The target was an HTH MerR-type domain-containing protein from Actinomycetes, and the sequence used may represent a single domain of it.

Target sequence: MRIGELSRKTGATPRALRYYEEQGLLGAERQSNGYREYAPNAVAMVETIRSLLDMGMPSSLIKDVLPCTVGERSEAACPDLLRQVATLRDDVRRRATRFEMIDASLTSYLTANT

Starting minibinder, 75 residues: MERNLAILRTADEEQTALKERIKTAMKEFFEGEDDDPDVAKALFETIMDSHAALSASEDVELAAGEELVEELKQQ

Here is the predicted structure of the unmutated complex.
């Protein structure tokens, strides 16, 4: 599909789509007339990039994880990359636990002193 | 103790502002009408920098909260 159709289907501007291509997050084929042609899975790739960026995933890791989420990379390579994502999730969980422990401690203090 | 209480009081407002900055930059990056590639680069960097700042603000909040808990135990 051409960049105009991809933009309409994803809600991403052509500016954002060109930036993704420049960053290596999105691939396009150059036609003999110089126009870009995007594969049918480009819609799913753009939507996935938006979600990963929104949650703050580093761009280098987005590049490595993206093919696993849309089925373009060998399944044997993806478990190692998914372990890296799990490490990030575990870090998020550990921080959430620390906040919960602070809350519990302050609540106990208030209960004991009121 | 006063410093840690001040940190905790402002943490929610700081983090809310950073979350709104991310939301606004995401919207402008994906939906903005400007065709300037330097603007696209700046918006992408704002998104990534604001996420890093949010994480740093949470780390400061966690340390202040944990320290306050220890201060209260010593009273």
């Amino acid at each position: 599909m051409r960049i105009g159709e991809l933009s309409r289907k994803t809600g991403a501007t052509p500016r954002a789509l060109r930036y993704y291509e420049e960053q290596g997050l999105l691939g396009a084929e150059r036609q003999s007339n110089g126009y870009r042609e995007y594969a049918p899975n480009a819609v799913a790739m753009v939507e996935t990039i938006r979600s990963l960026l929104d949650m703050g995933m580093p761009s280098s890791l987005i590049k490595d994880v993206l093919p696993c989420t849309v089925g373009e990379r060998s399944e044997a390579a993806c478990p190692d990359l998914l372990r890296q994502v799990a490490t990030l999730r575990d870090d998020v969980r550990r921080r959430a636990t620390r906040f919960e422990m602070i809350d519990a401690s302050l609540t106990s203090y208030l209960t004991a002193n009121t | 103790m006063e410093r840690n209480l001040a940190i905790l009081r402002t943490a929610d407002e700081e983090q809310t502002a950073l979350k709104e900055r991310i939301k606004t930059a995401m919207k402008e990056f994906f939906e903005g009408e400007d065709d300037d590639p330097d603007v696209a680069k700046a918006l992408f960097e704002t998104i990534m920098d604001s996420h890093a700042a949010l994480s740093a603000s949470e780390d400061v909040e966690l340390a202040a909260g944990e320290e306050l808990v220890e201060e209260l135990k010593q009273q």

The site ran from the target's N-terminal region (T13, R15, Y19 and Y20), across a helix end and loop (R50 to P58), to a helical face extending from R95 to Y109. The binder met it with two helices and their connecting loop, and every mutation was made in the binder, on the best design so far, termed the parent. All structures and binding outcomes described here were computed, and none was measured.

## L62->W

In helix 2, binder L62 lay against target R95, R98 and F99. When tryptophan was examined here, the prediction was greatly reduced binding. The variant could not be placed on the target with confidence, perhaps because the indole was too bulky for the space among these side chains. The starting design remained the parent.

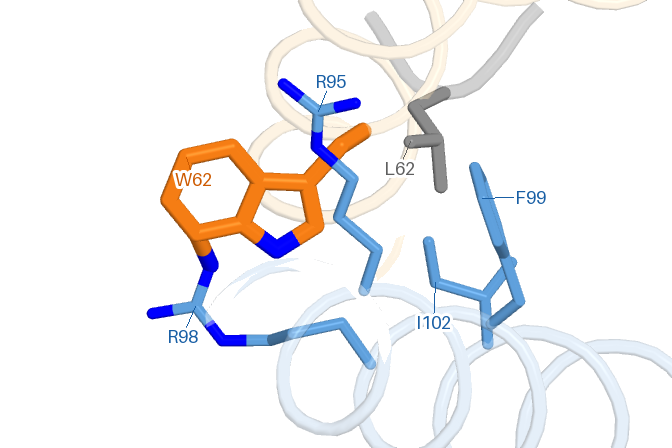
L62->W beside target R95, R98, F99 and I102, with the old side chain gray, the new one orange and target residues blue. Each close-up shows one of several predicted models, with close polar atoms joined by dashes; a bond that most other predictions lack is treated as absent in the text.

## E58->Y

Binder E58, in helix 2, formed a salt bridge with target R95 and touched F99. The modelled grip of the E58->Y variant tightened. Tyrosine kept the F99 contact but gave up the salt bridge, and binder S55 lost its backbone hydrogen bond to R95. An aromatic neighbour for F99 was plausibly worth more than these polar interactions. The mutation was carried forward.

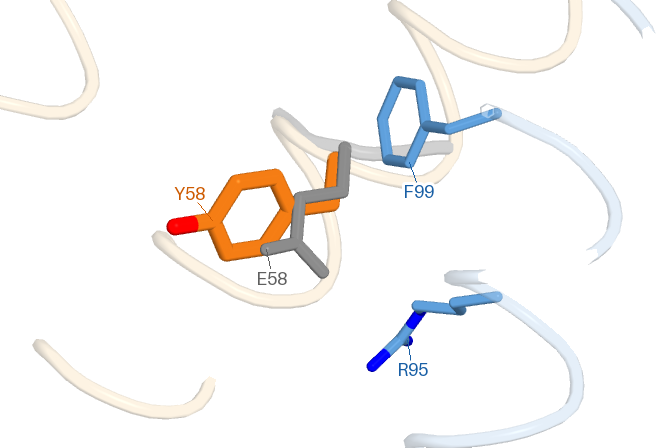
E58->Y with target R95 and F99.

## H51->Q

Binder H51, in helix 2, hydrogen-bonded to the backbone of target L53, D54 and G56 and rested against M55 and G56. When H51->Q was introduced into the parent, predicted binding declined. Glutamine retained only the L53 bond and the packing against G56, while binder F29, F30 and A40 also lost contacts. The rigid imidazole probably matched this helix end better than a flexible amide, and H51 was kept.

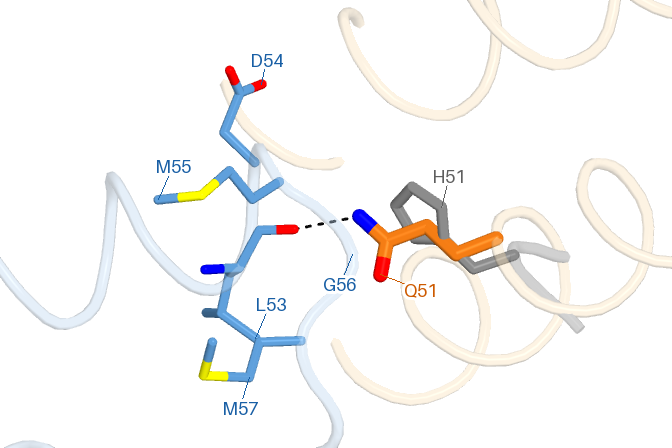
H51->Q with target L53, D54, M55, G56 and M57.

## E31->K

At the end of helix 1, binder E31 only grazed target T13. According to the model, E31->K moved binding downward. Lysine brushed target G11 and T13, and binder V69 gained contact with target I102. These contacts did not explain the decline, although removing an acid near an arginine-rich surface may have been unfavourable. The parent was unchanged.

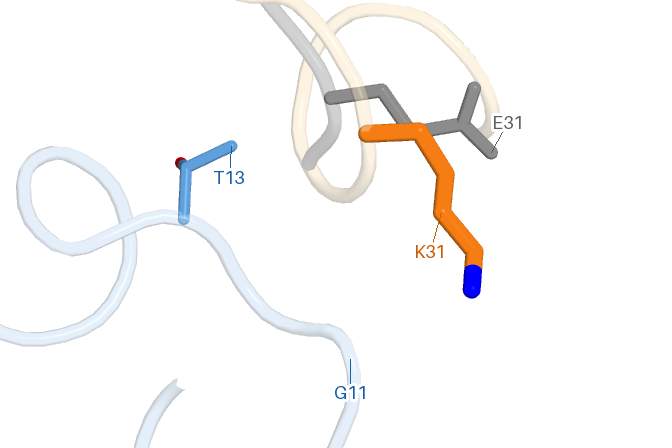
E31->K with target G11 and T13.

## L43->I

Binder L43, in helix 2, made marginal contact with target R15. For isoleucine, the computed result was reduced binding. Its contact with R15 was equally marginal, so the interface offered no explanation; the lower helix propensity of a β-branched residue was one possibility. Leucine was retained.

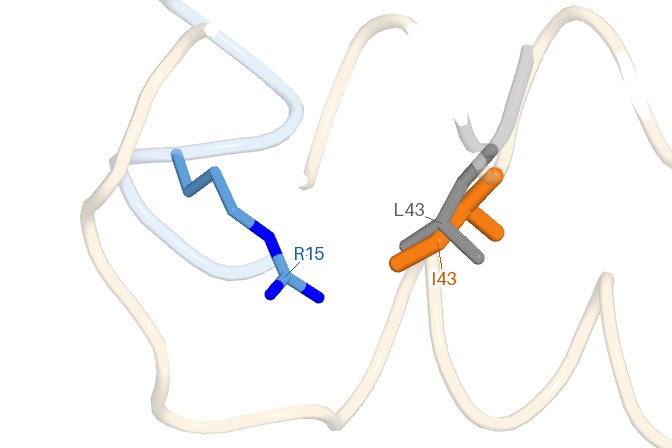
L43->I with target R15.

## M26->K

Binder M26, in helix 1, lay against target L53 and D54. The predicted hold of the M26->K variant loosened. Lysine formed a salt bridge with D54 but no longer packed against L53. Binder F30 also lost its contact with target Y20 and a hydrogen bond to T13, and binder H51 lost its bond to the D54 backbone. The charge pair apparently could not replace nonpolar packing, and the mutation was dropped.

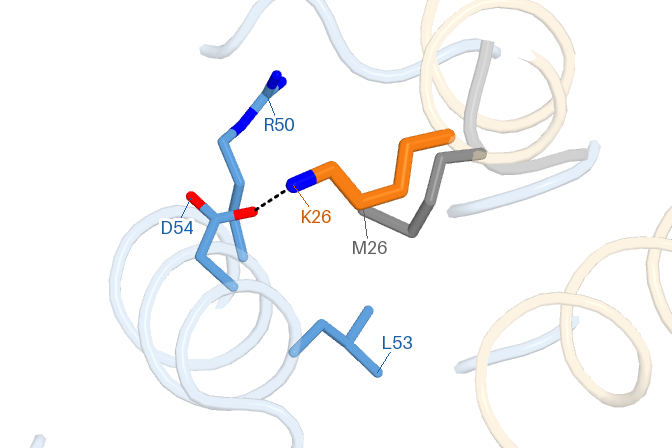
M26->K with target R50, L53 and D54.

## V69->N

Late in helix 2, binder V69 sat against target S105 and L106. With V69->N in the parent, modelled binding declined. Asparagine touched and hydrogen-bonded to S105 but lost L106, suggesting that nonpolar contact with the leucine mattered more than an added polar bond. Valine stayed.

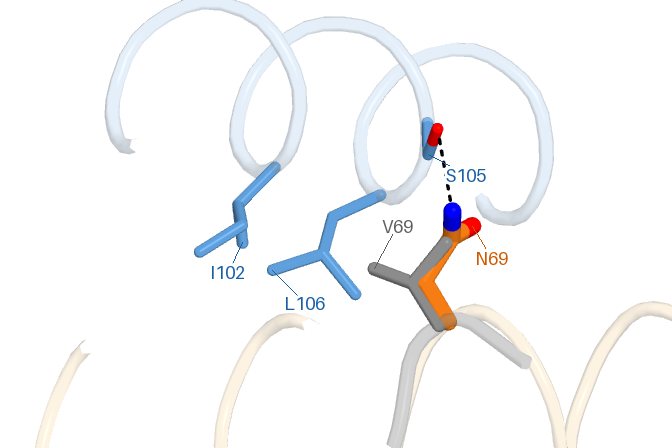
V69->N with target I102, S105 and L106.

## L72->W

Binder L72, near the end of helix 2, leaned on target Y109. After L72->W, computed binding fell far below that of the parent. Tryptophan still reached Y109, but binder V69 lost target L106, and binder F30 lost a backbone hydrogen bond to target T13. The larger ring may have shifted the seating of the helix, and it was not adopted.

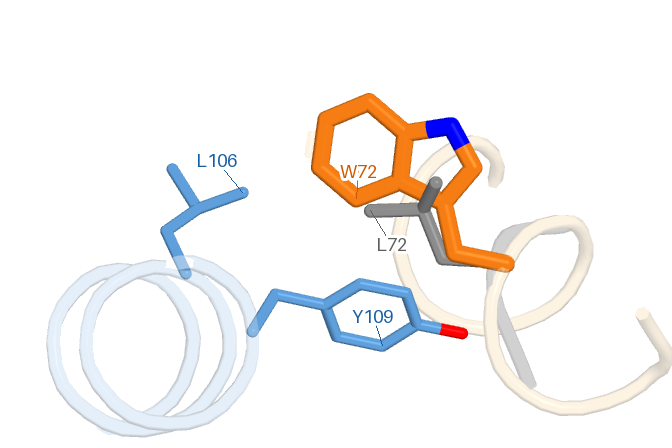
L72->W with target L106 and Y109.

## F30->D

Binder F30, in helix 1, nestled among target A12, Y20, R50 and L53, with its backbone hydrogen-bonded to T13. Aspartate was examined here and was predicted to reduce binding. It kept the bond between backbones and formed a salt bridge with R50, while binder F29 gained a backbone bond to T13. These gains probably compensated only partly for the lost ring packing, and the variant was set aside.

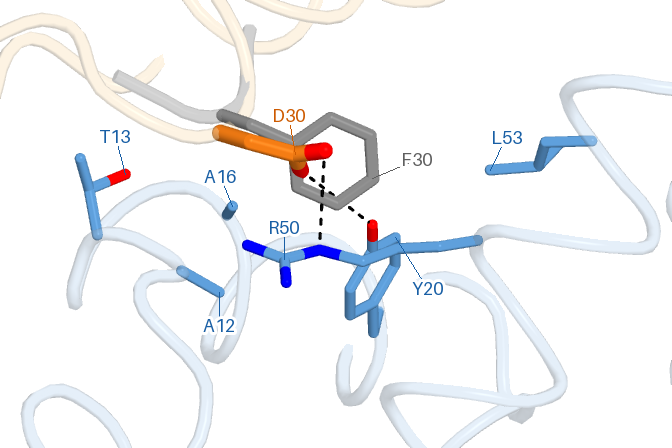
F30->D with target A12, T13, A16, Y20, R50 and L53.

## H51->Y

Tyrosine next replaced binder H51, which bonded to the target backbone at L53, D54 and G56. The variant's modelled grip loosened sharply, and no reliable bound arrangement emerged. Together with the glutamine result, this suggested that the position depended on both the size of histidine and the placement of its nitrogens. The parent kept H51.

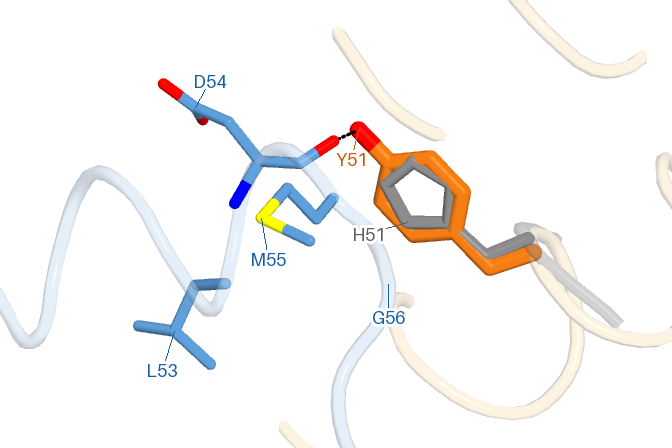
H51->Y with target L53, D54, M55 and G56.

## F30->L

This mutation replaced the binder ring lying among target A12, Y20, R50 and L53. When leucine was introduced, predicted binding declined steeply, and the complex could not be modelled with confidence. Hydrophobicity alone seemed insufficient: leucine lacked the flat aromatic surface and, unlike aspartate, offered R50 no compensating charge. The mutation was discarded.

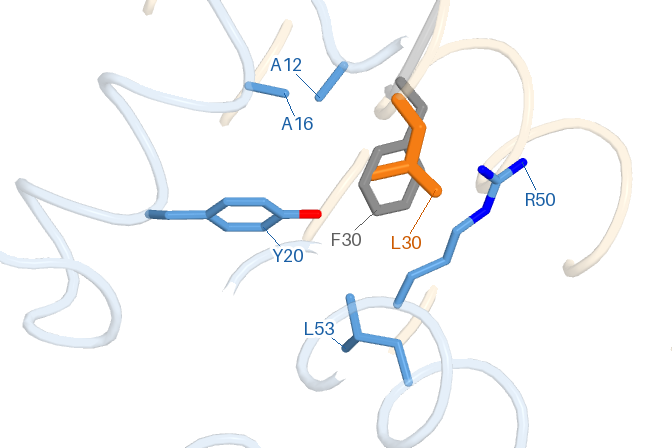
F30->L with target A12, A16, Y20, R50 and L53.

## M26->A

Alanine truncated binder M26, the neighbour of target L53 and D54. In the model, binding moved far downward. A26 made no persistent target contact, and binder F30 lost L53 as well. A new salt bridge from binder E31 to target R50 and a backbone bond from binder G32 to target R15 did not compensate. As with lysine, the likely cost was the loss of a long nonpolar side chain, so M26 remained.

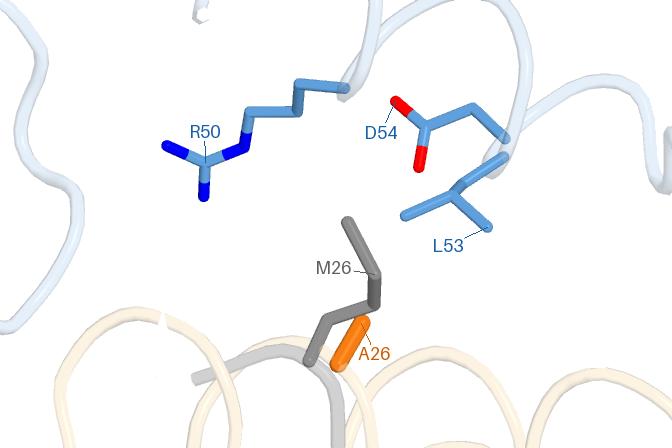
M26->A with target R50, L53 and D54.

## D34->T

Binder D34, in the connecting loop, lightly touched target R15. The prediction for threonine was weaker binding. T34 formed a backbone hydrogen bond to R15, but removing a negative charge beside that arginine may have cost more than the bond supplied. Aspartate was retained.

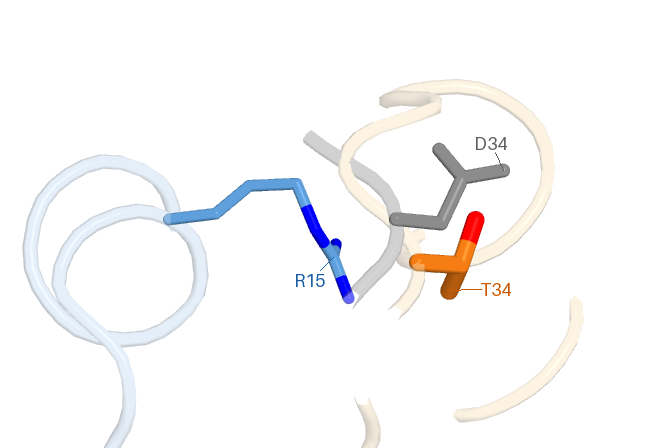
D34->T with target R15.

## F30->Y

Tyrosine added a hydroxyl to binder F30, whose ring contacted target A12, Y20, R50 and L53. The predicted grip of this variant tightened. Y30 lost L53 but preserved the other ring contacts and the backbone bonds to target T13, and it added a hydrogen bond to Y20. Binder G32 also gained a backbone bond to T13. Unlike aspartate and leucine, tyrosine kept the aromatic ring, and its added polar bond probably explained the gain. This variant became the parent.

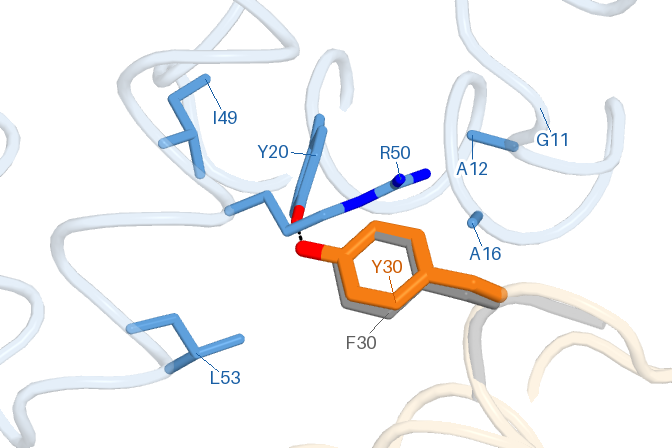
F30->Y with target G11, A12, A16, Y20, I49, R50 and L53.

## E31->L

In the new parent, binder E31 still only skimmed target T13. When E31->L was introduced, computed binding declined. Leucine scarcely reached target G11 and T13, and binder G32 lost its bond to T13. Binder D34 exchanged its salt bridge and packing with target R15 for a backbone hydrogen bond. Glutamate may therefore have helped indirectly, through its charge or the adjoining loop, and it was kept.

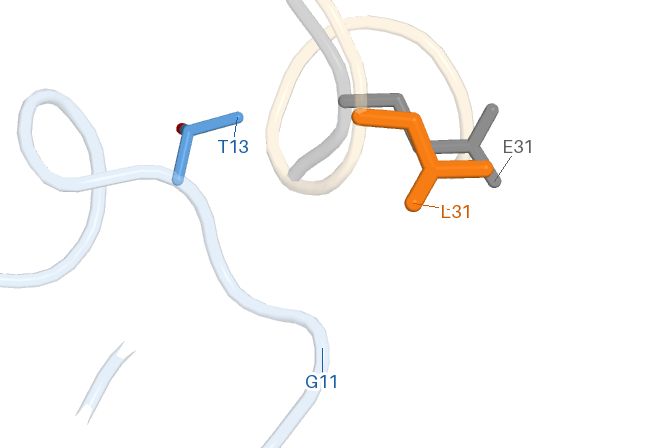
E31->L with target G11 and T13.

## M48->P

Binder M48, in helix 2, rested on target L53 and P58. According to the model, M48->P moved binding upward. Proline made only glancing contact with target L53, M57, P58 and S59. Binder F44 gained contact with target Y20, while binder S55 lost its hydrogen bond to target R95. Proline usually destabilises helices, and the contacts did not clearly explain the gain, though a shorter side chain or a local bend might have let F44 settle closer. The mutation was carried forward.

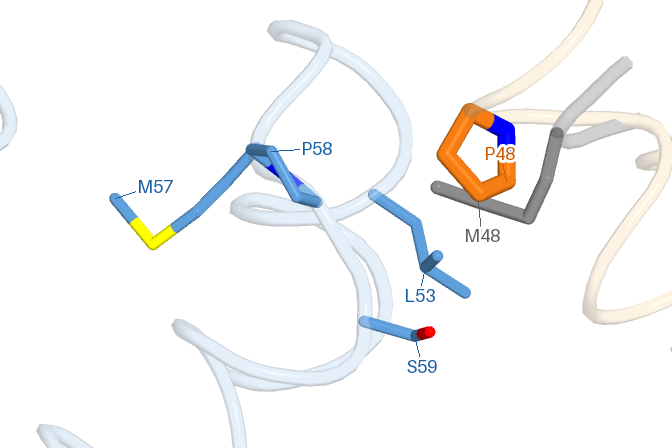
M48->P with target L53, M57, P58 and S59.

## E31->L with P48

Leucine was examined again in the parent carrying P48, where binder E31 lay at the fringe of target G11 and T13. The predicted effect was reduced binding. L31 remained peripheral, but binder Y30 lost its packing against target Y20, and binder G32 its bond to T13. Binder D34 traded packing against target R15 for a backbone bond. The recurring loop changes supported an indirect role for E31, which was retained.

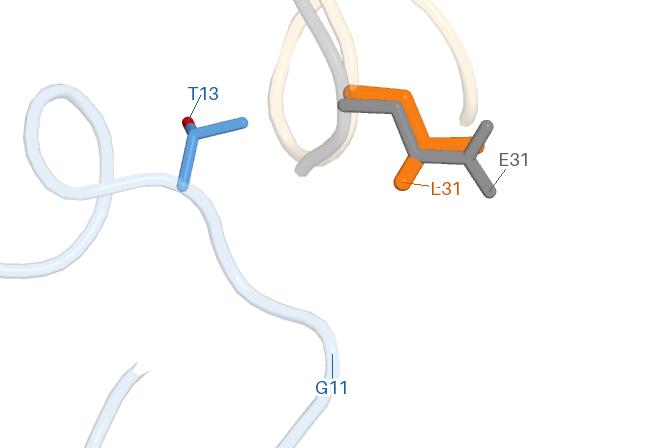
E31->L with target G11 and T13 alongside.

## E61->L

Binder E61, in helix 2, lay against target F99. The modelled hold of the E61->L variant loosened. Leucine also contacted F99, but binder Y58 no longer did, and binder D34 lost its packing against target R15. Binder H51, S55 and V69 gained contacts with target M55, R95 and I102, respectively. Leucine may have displaced Y58 from F99 at a cost exceeding these gains, and the mutation was not kept.

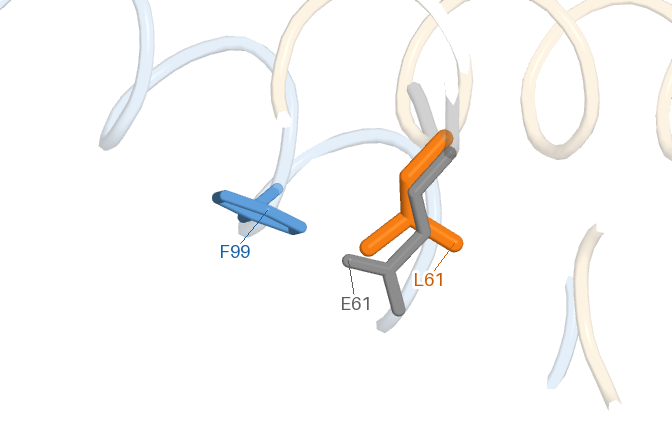
E61->L with target F99.

## The final design

The best design combined E58->Y, F30->Y and M48->P. It was predicted to bind far better than the starting design, and its interface was modelled with confidence.

Final sequence: MERNLAILRTADEEQTALKERIKTAMKEFYEGEDDDPDVAKALFETIPDSHAALSASYDVELAAGEELVEELKQQ

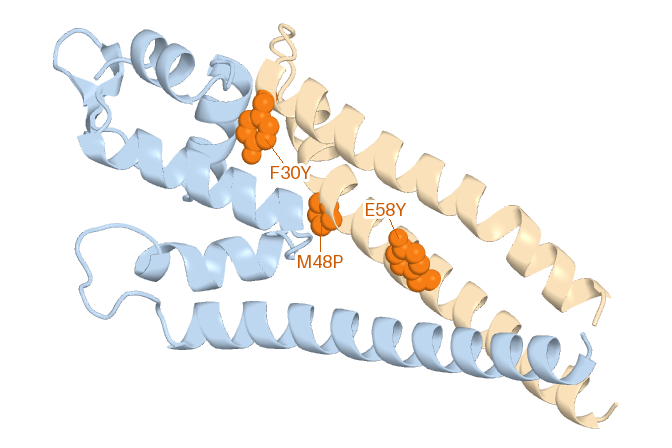
The final complex, with the target pale blue, the binder pale orange and the side chains that differ from the start as orange spheres.

At the target's N-terminal region, the predictions favoured an aromatic ring at binder position 30, preferably a tyrosine able to hydrogen-bond to target Y20. They also favoured the acidic binder residues E31 and D34 over the replacements tried. Binder F29 and F44 contacted target Y19 and Y20, although their importance was not tested by mutation.

In the centre of the site, the preferred binder residues were a long, nonpolar methionine at position 26 and a histidine at 51 to engage the target backbone. Proline outperformed methionine at 48, for uncertain reasons. Along the target's C-terminal helix, the predictions favoured binder Y58 beside target F99, glutamate over leucine at binder position 61, and moderately sized aliphatic side chains at 62, 69 and 72.

The largest predicted losses came from enlarging binder positions 51, 62 or 72, truncating 26, or putting leucine in place of the ring at 30. The predictions also argued against surrendering nonpolar packing for a new salt bridge or hydrogen bond, an exchange that weakened modelled binding at positions 26, 30 and 69.